# Side-chain swaps in a minibinder against a RelE-family toxin

The target is the RelE-family toxin component of a *Capnocytophaga* toxin-antitoxin system.

Target sequence: MPTKKKIDWTHTAKIEFNEEIIYWIDEKENYAYAERIINETEKALSFIAENPYSCTPTDYENIRKVFVLNRYTIFFKINQEDIRILYFFNKDDNPKKIKLY

Starting binder sequence: MLNFFDNFGSLKNRKIRDSILKIYVRYEKYLFKDDDPNFNLEEEIKELGALIKDPEELKKAKSYIEKFEKEMKELKKELEKEKEKVKKEKEKSQ

A model of the two together, with the target as the first chain:
């Protein structure tokens, strides 16, 4: 069994995720969908931790991405001892916020 | 961090899960947006606990709240450190 890498989130990614959960609860009052985001993100993170190199590549060698609910993209960096979640990006947001260099 | 919501669906009572999510949102606003100054997390946990008959479900529910409390406090502390660092760099360049 391959060794499962530890997941570490950037401050940016934490804030982006929190804002999506808050939006769906506070503005949309859709607890079911907020919970769906939580659950599908959890599944994506488990997959990333176990199979980081099976995820979709980017133009940057150690940075990969995973799609969640056809709406969000998790960008992450694979390091020797851990995985760093760089962004939790909503596709309806400004893509210029994504800086992978 | 998403680890504070790990296996959230294992809490079978939907109303309890919704209550936890509501507390999460109110706590974030209290910590980061100076909203609802009368918010008291200990009172919210006590009120939630009164709704839960099963001791194992109660322990699980409290665990989720304690985890996101810890993570949000740490994030707030780290963001304050970043603001202070930027402020000092601005003062040196002026």
């Amino acid at each position: 069994m391959p060794t499962k890498k530890k997941i570490d989130w950037t401050h940016t990614a934490k804030i982006e995720f929190n804002e999506e959960i808050i939006y769906w609860i506070d503005e949309k009052e859709n607890y079911a969908y907020a919970e769906r985001i939580i659950n599908e993100t959890e599944k994506a993170l488990s997959f990333i931790a176990e199979n980081p190199y099976s995820c979709t590549p980017t133009d940057y060698e150690n940075i990969r991405k995973v799609f969640v609910l056809n709406r969000y993209t998790i960008f992450f960096k694979i390091n020797q001892e851990d995985i760093r979640i760089l962004y939790f990006f909503n596709k309806d947001d400004n893509p210029k916020k994504i800086k992978l260099y | 961090m998403l680890n504070f919501f790990d296996n959230f669906g294992s809490l079978k009572n939907r109303k309890i899960r919704d209550s936890i999510l509501k507390i999460y949102v109110r706590y974030e606003k209290y910590l980061f947006k100076d909203d609802d100054p009368n918010f008291n997390l200990e009172e919210e946990i006590k009120e939630l606990g009164a709704l839960i008959k099963d001791p194992e479900e109660l322990k699980k529910a409290k665990s989720y709240i304690e985890k996101f409390e810890k993570e949000m406090k740490e994030l707030k502390k780290e963001l304050e450190k970043e603001k202070e660092k930027v402020k000092k760099e601005k003062e040196k360049s002026q």

All structures and changes in binding described here are computed, not measured.

## 1. R17N

The predicted affinity conferred by R17N falls far below that of the template, the best design so far and at this point the starting binder. R17, in the binder's first helix, lies against target E35 and forms a salt bridge with it. Asparagine is shorter and neutral, and the variant has no reliable docked pose. Losing both reach and positive charge is the likely cause, and the template keeps arginine.

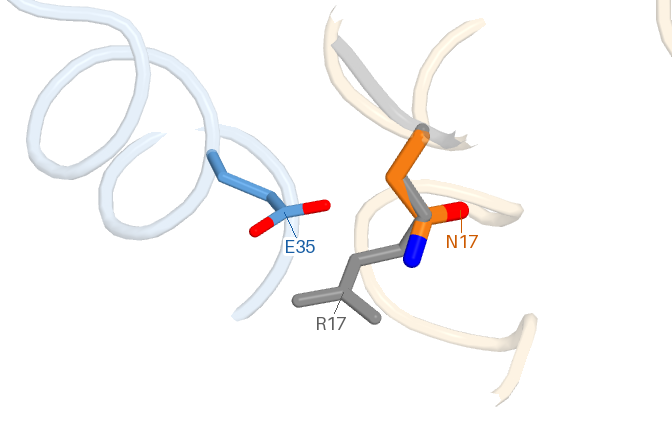
R17N near target E35, with the variant laid onto the template's pose, the old side chain in gray, the new one in orange and the target residue in blue. Dashes in these pictures mark polar contacts in a single prediction; only those that persist from model to model count as bonds in the text.

## 2. F4R, K29Y and L75W

The variant carrying F4R, K29Y and L75W shows much poorer predicted binding. In the template, binder loop residue F4 only grazes target N18, K29 in the first helix pairs with target D26, and L75 in the third helix rests on target H11 and K14. Tyrosine cannot form the salt bridge, and tryptophan may crowd a site that fits leucine. The variant cannot be placed with confidence, and no single swap can be blamed. None is kept.

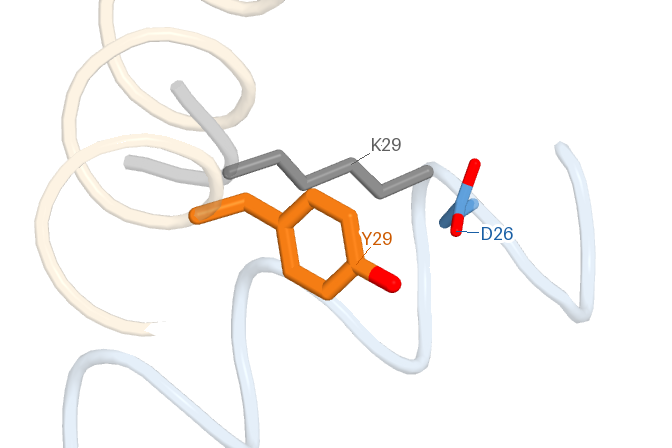
K29Y near target D26, with the variant laid onto the template's pose.

## 3. L2D, Y24G and K29E

If the binder takes on L2D, Y24G and K29E, its engagement with the target is predicted to be severely impaired. The template's loop residue L2 packs against target W9 and F17, while Y24 in the first helix hydrogen-bonds to target N18 and leans on target I21.

The variant docks differently: D2 makes a backbone hydrogen bond with target Q80, G24 has no lasting contact, and E29 hydrogen-bonds to target H11, replacing the lysine's salt bridge to target D26. Removing two large side chains and reversing a charge plausibly undermines the original pose, though their effects cannot be separated. The template stands.

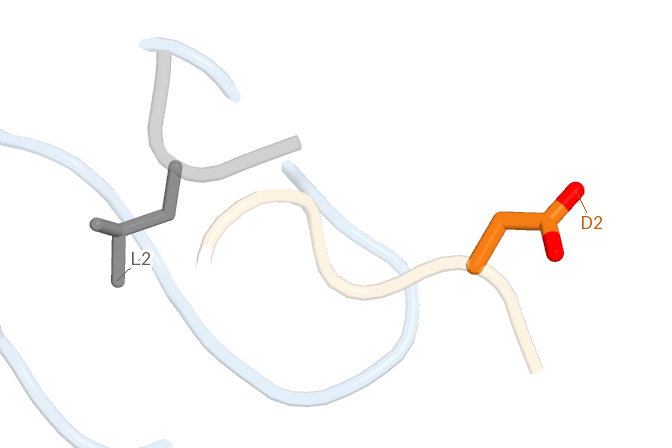
L2D, with the old binder laid onto the new pose and no target residue close enough to be drawn.

## 4. R17H

The R17H change seems to hurt predicted binding badly. Histidine is shorter than arginine and mostly uncharged at neutral pH, making it a poor substitute in the salt bridge with target E35. As with asparagine, no dependable pose emerges, which suggests that polarity alone is insufficient here. Binder R17 stays.

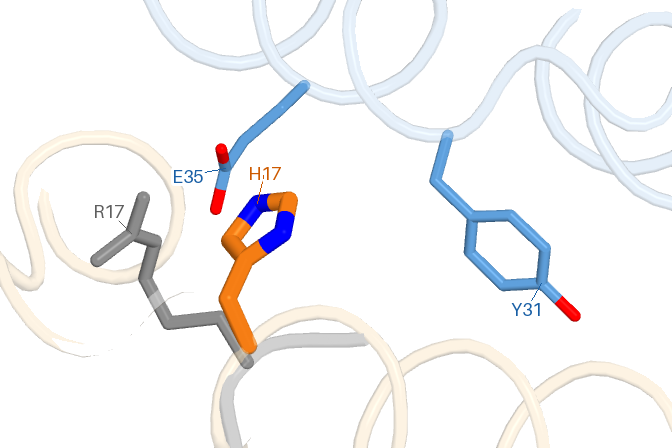
R17H near target Y31 and E35, with the variant laid onto the template's pose.

## 5. D6G

The D6G variant's affinity for the target is estimated to be close to that of the template. Binder D6 sits in the N-terminal loop, near the like charge of target E42. Glycine removes that pairing and only brushes E42, while binder V25 loses its packing against target D26. The repulsion may be mild, or its relief may be offset by the lost contact or a more flexible loop. The swap is not adopted.

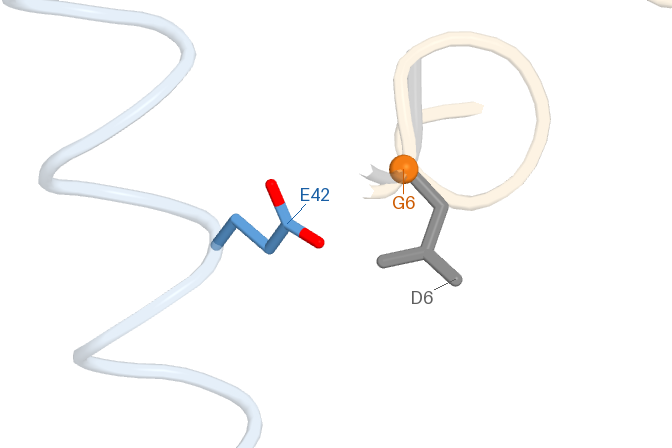
D6G beside target E42.

## 6. Y24E

Swapping in Y24E is expected to leave the binder with far weaker affinity for the target. Binder Y24 combines a hydrogen bond to target N18 with packing against target I21. Glutamate can accept hydrogen bonds, but it has no ring and would bring a charge next to a hydrophobic side chain. The variant finds no credible pose, consistent with a need for tyrosine's mixed character. Y24 is retained.

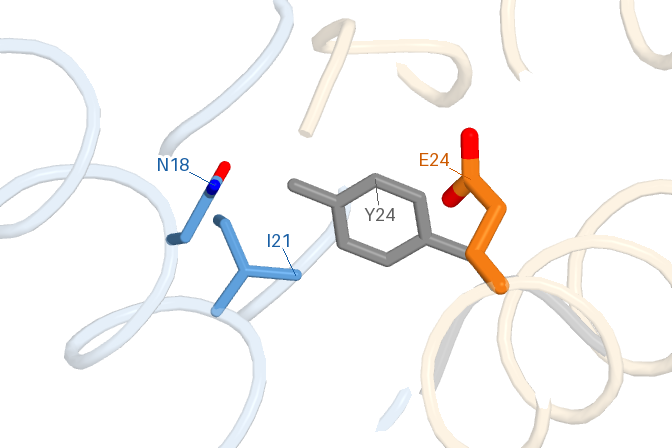
Y24E near target N18 and I21, with the variant laid onto the template's pose.

## 7. L21V

The computed affinity conferred by L21V trails that of the template by a wide margin. L21 projects from the binder's first helix onto target I25 and Y31. Valine is also hydrophobic, yet the variant's placement becomes uncertain. Its shorter side chain probably cannot fill the same space, and its branching near the backbone suits a helix less well. Leucine remains.

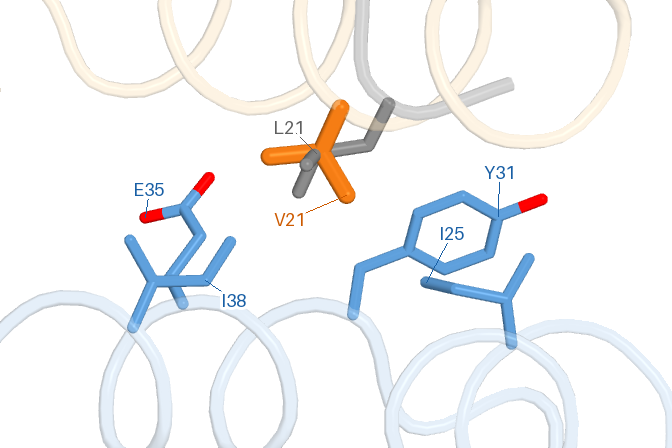
L21V with target I25, Y31, E35 and I38.

## 8. R17E

The R17E variant shows much poorer binding in the prediction. The binder's salt bridge to target E35 gives way to two neighbouring negative charges. Binder R14 picks up a salt bridge with E35, evidently without making up the difference, and binder E82 loses its hydrogen bond to target H11. Asparagine, histidine and glutamate all lack arginine's long, positively charged side chain, the simplest explanation for their shared outcome. The template is unchanged.

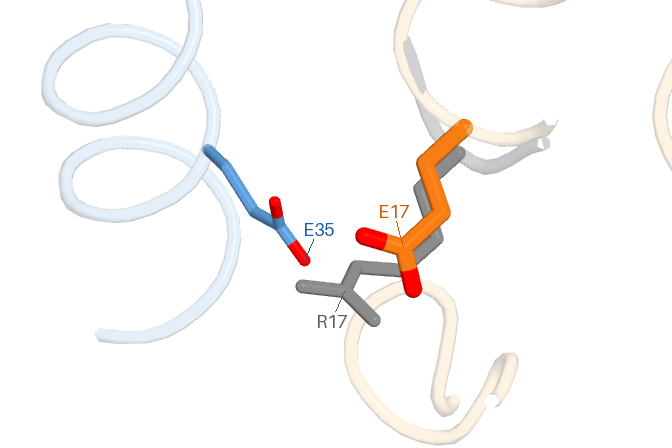
R17E beside target E35.

## 9. R14V

If the binder takes on R14V, its predicted engagement with the target will likely be preserved. R14, in the binder's first helix, rests against target A32. Valine makes no persistent contact, while binder L21 gains packing against target E35. Unlike R17, this arginine has no salt bridge in the template, which may be why it appears dispensable. With no clear gain, the swap is set aside.

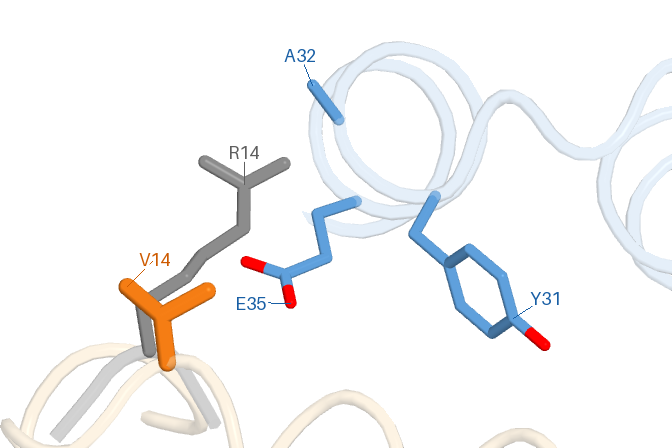
R14V with target Y31, A32 and E35.

## 10. D6L

The D6L change seems to do little to predicted binding. Leucine packs against target E42, removing the like-charge pairing, but binder E82 loses its hydrogen bond to target H11. Since glycine and leucine both perform about as well as aspartate, removing the charge at this loop position appears insufficient by itself. The template keeps D6.

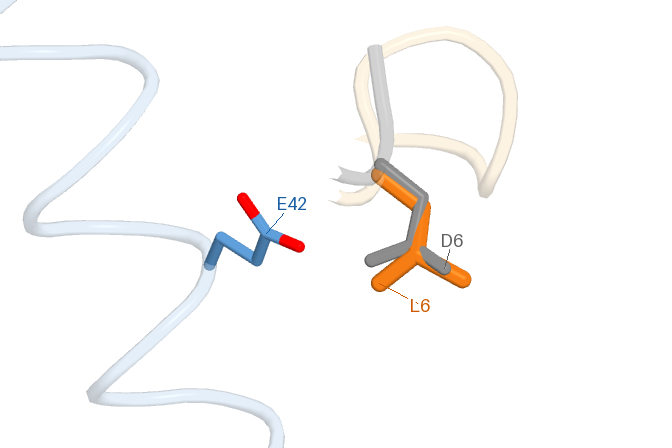
D6L beside target E42.

## 11. D18E

The D18E variant's affinity for the target is estimated to be higher than that of the template. Both acids pack against target Y31 from the binder's first helix. Elsewhere, binder L21 gains contact with target E35 and binder Y24 with target I22, while binder E78 and E82 lose their hydrogen bonds to target H11.

Glutamate reaches further and favors a helix more than aspartate does, so it may seat this helix better. The hydrogen bonds to H11 appear expendable in this setting. The variant becomes the template.

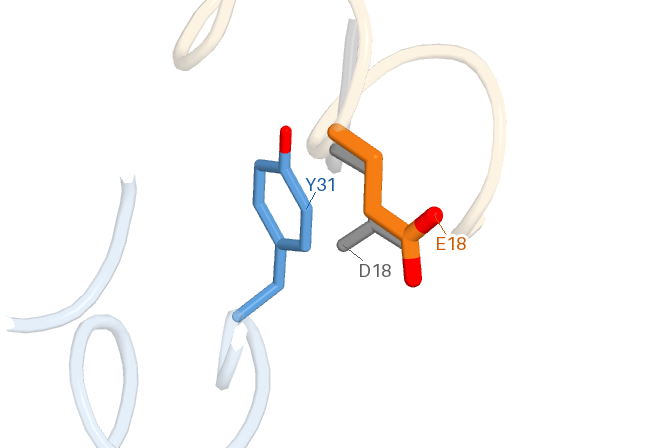
D18E beside target Y31.

## 12. D6S, E28A and M72F

Swapping in D6S, E28A and M72F is predicted to make the design a stronger binder of the target. Binder S6 hydrogen-bonds to target E42, where aspartate presented a like charge. In the first helix, A28 only skims target I22, against which glutamate packed. In the third helix, F72 reaches target N18, whereas methionine had no stable contact.

Packing also rearranges. Binder L2, V25 and K29 gain contacts with target F17, I21 and I22, respectively, while binder Y24 loses target I22 and binder V25 loses target D26. The serine's hydrogen bond and the added aromatic surface are both plausible contributors, but no swap is tested alone. All three enter the template.

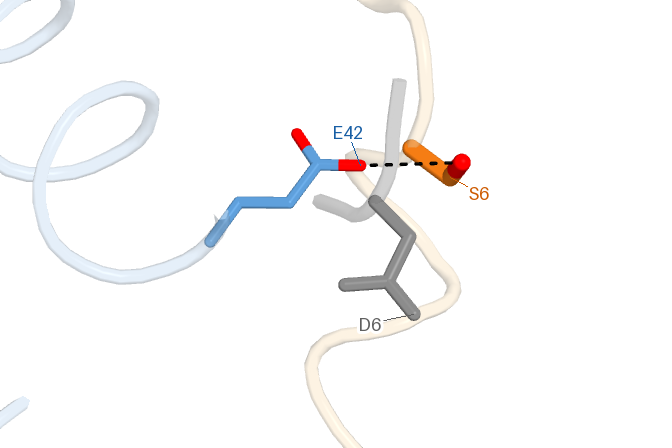
D6S beside target E42.

## 13. F32I

The modelled affinity conferred by F32I roughly equals that of the template. F32, in the binder's first helix, has no consistent target contact, whereas isoleucine packs against target I15 and N18. Binder Y24 gains packing on target N18, and binder A28 and K33 on target I22. However, binder K33 loses a salt bridge to target E19, and binder L79 loses contact with target H11. These gains and losses may cancel, and F32 stays.

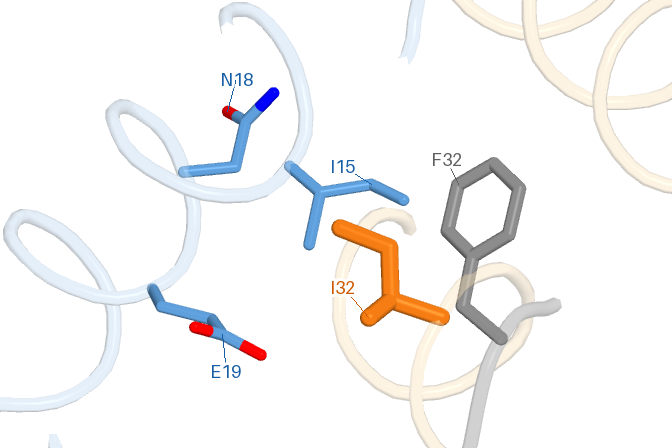
F32I with target I15, N18 and E19.

## 14. L79Y

The L79Y variant shows better predicted binding. L79, in the binder's third helix, packs against target H11 and I15. Tyrosine instead meets Y101 in the target's C-terminal loop, and the pose shifts. Binder Y24, V25 and K29 gain packing against target I22, D26 and I98, respectively. Contacts are lost between binder L2 and target L45, binder V25 and target I21, and binder K29 and target I22.

The larger aromatic side chain may help by engaging the target's tail, although the benefit could also come from the broader repositioning. L79Y is carried forward.

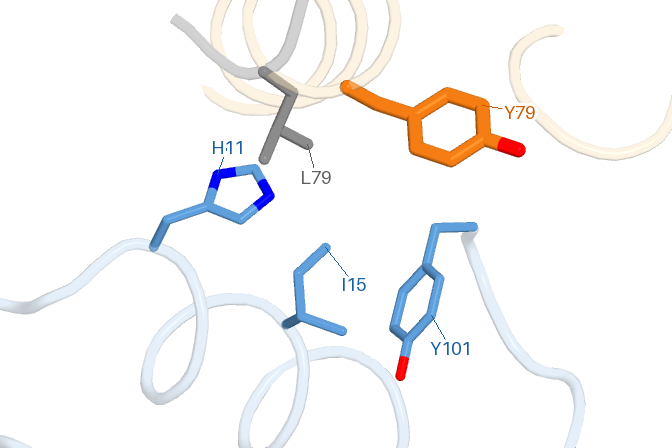
L79Y with target H11, I15 and Y101.

## 15. F5K, L21F and V25I

If the binder takes on F5K, L21F and V25I, its engagement with the target is expected to be greatly impaired. Binder loop residue F5 covers target I38. In the first helix, L21 fits against target I25, Y31 and E35, and V25 against target I22, I25 and D26. Lysine brings charge to a hydrophobic contact, and the other swaps add bulk where space may be tight. No trustworthy pose results, so the individual effects remain unresolved, and none of the swaps is kept.

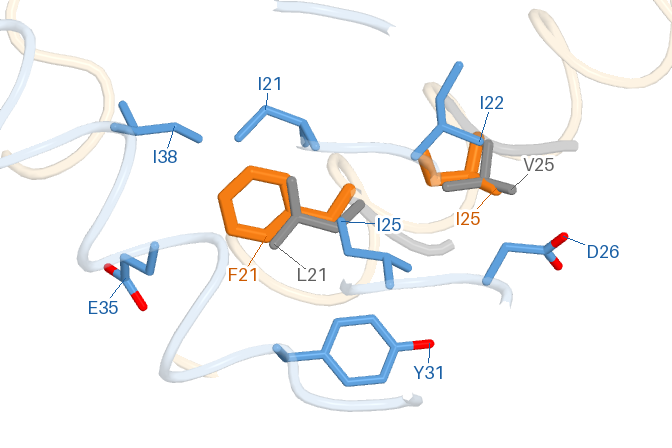
L21F and V25I with target I21, I22, I25, D26, Y31, E35 and I38.

## 16. E18I

The E18I change seems to hurt predicted binding. Isoleucine packs against target Y31, just as glutamate does, so the contacts do not explain the decline. Given that glutamate also outperforms aspartate, this binder position may prefer a longer, flexible polar side chain to simple hydrophobicity. E18 is retained.

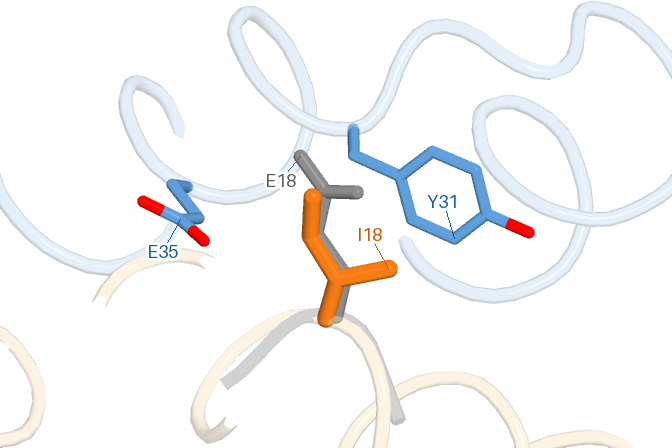
E18I with target Y31 and E35.

## Final design and the target's preferences

The best design overall is design 14, which carries D6S, D18E, E28A, M72F and L79Y. It is predicted to bind far better than the starting binder, with a confidently modelled interface.

Final binder sequence: MLNFFSNFGSLKNRKIRESILKIYVRYAKYLFKDDDPNFNLEEEIKELGALIKDPEELKKAKSYIEKFEKEFKELKKEYEKEKEKVKKEKEKSQ

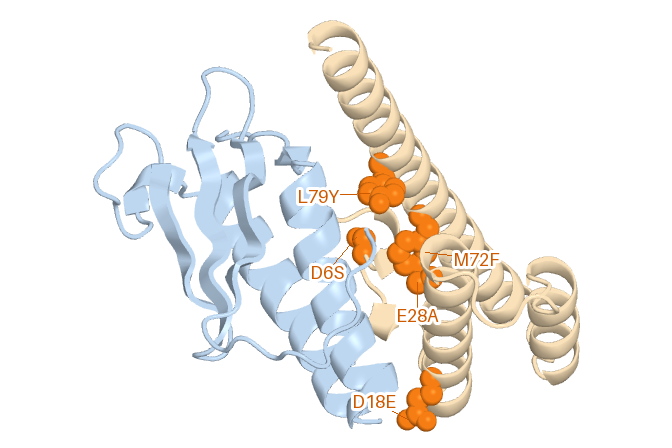
The final complex, with the target in pale blue, the binder in pale orange and the side chains that differ from the start as orange spheres.

The predictions favor a first helix fitted closely to the target's helical surface. Binder position 17 calls for a long positive side chain facing target E35, position 18 for glutamate against target Y31, and position 21 for leucine against target I25 and Y31. Position 24 suits tyrosine, which hydrogen-bonds to target N18 while packing on I21, I22 and I25. Binder V25 and K29 add packing and a salt bridge to target D26, though they are changed only alongside other swaps.

On one side of this core, binder F5 and F8 cover target I38 and E35. On the other, the predictions favor tyrosine at binder position 79 against target Y101, accompanied by binder F32 on target L100 and binder K33 at target I98 and K99. Binder F72 and L75 supply further packing against target N18 and against H11, K14 and I15, respectively. Binder positions 6, 14 and 32 tolerate the single swaps tried.

The predictions argue against neutralizing or reversing the charge at binder position 17, shortening leucine 21, replacing tyrosine 24 with an acid, or placing isoleucine at position 18.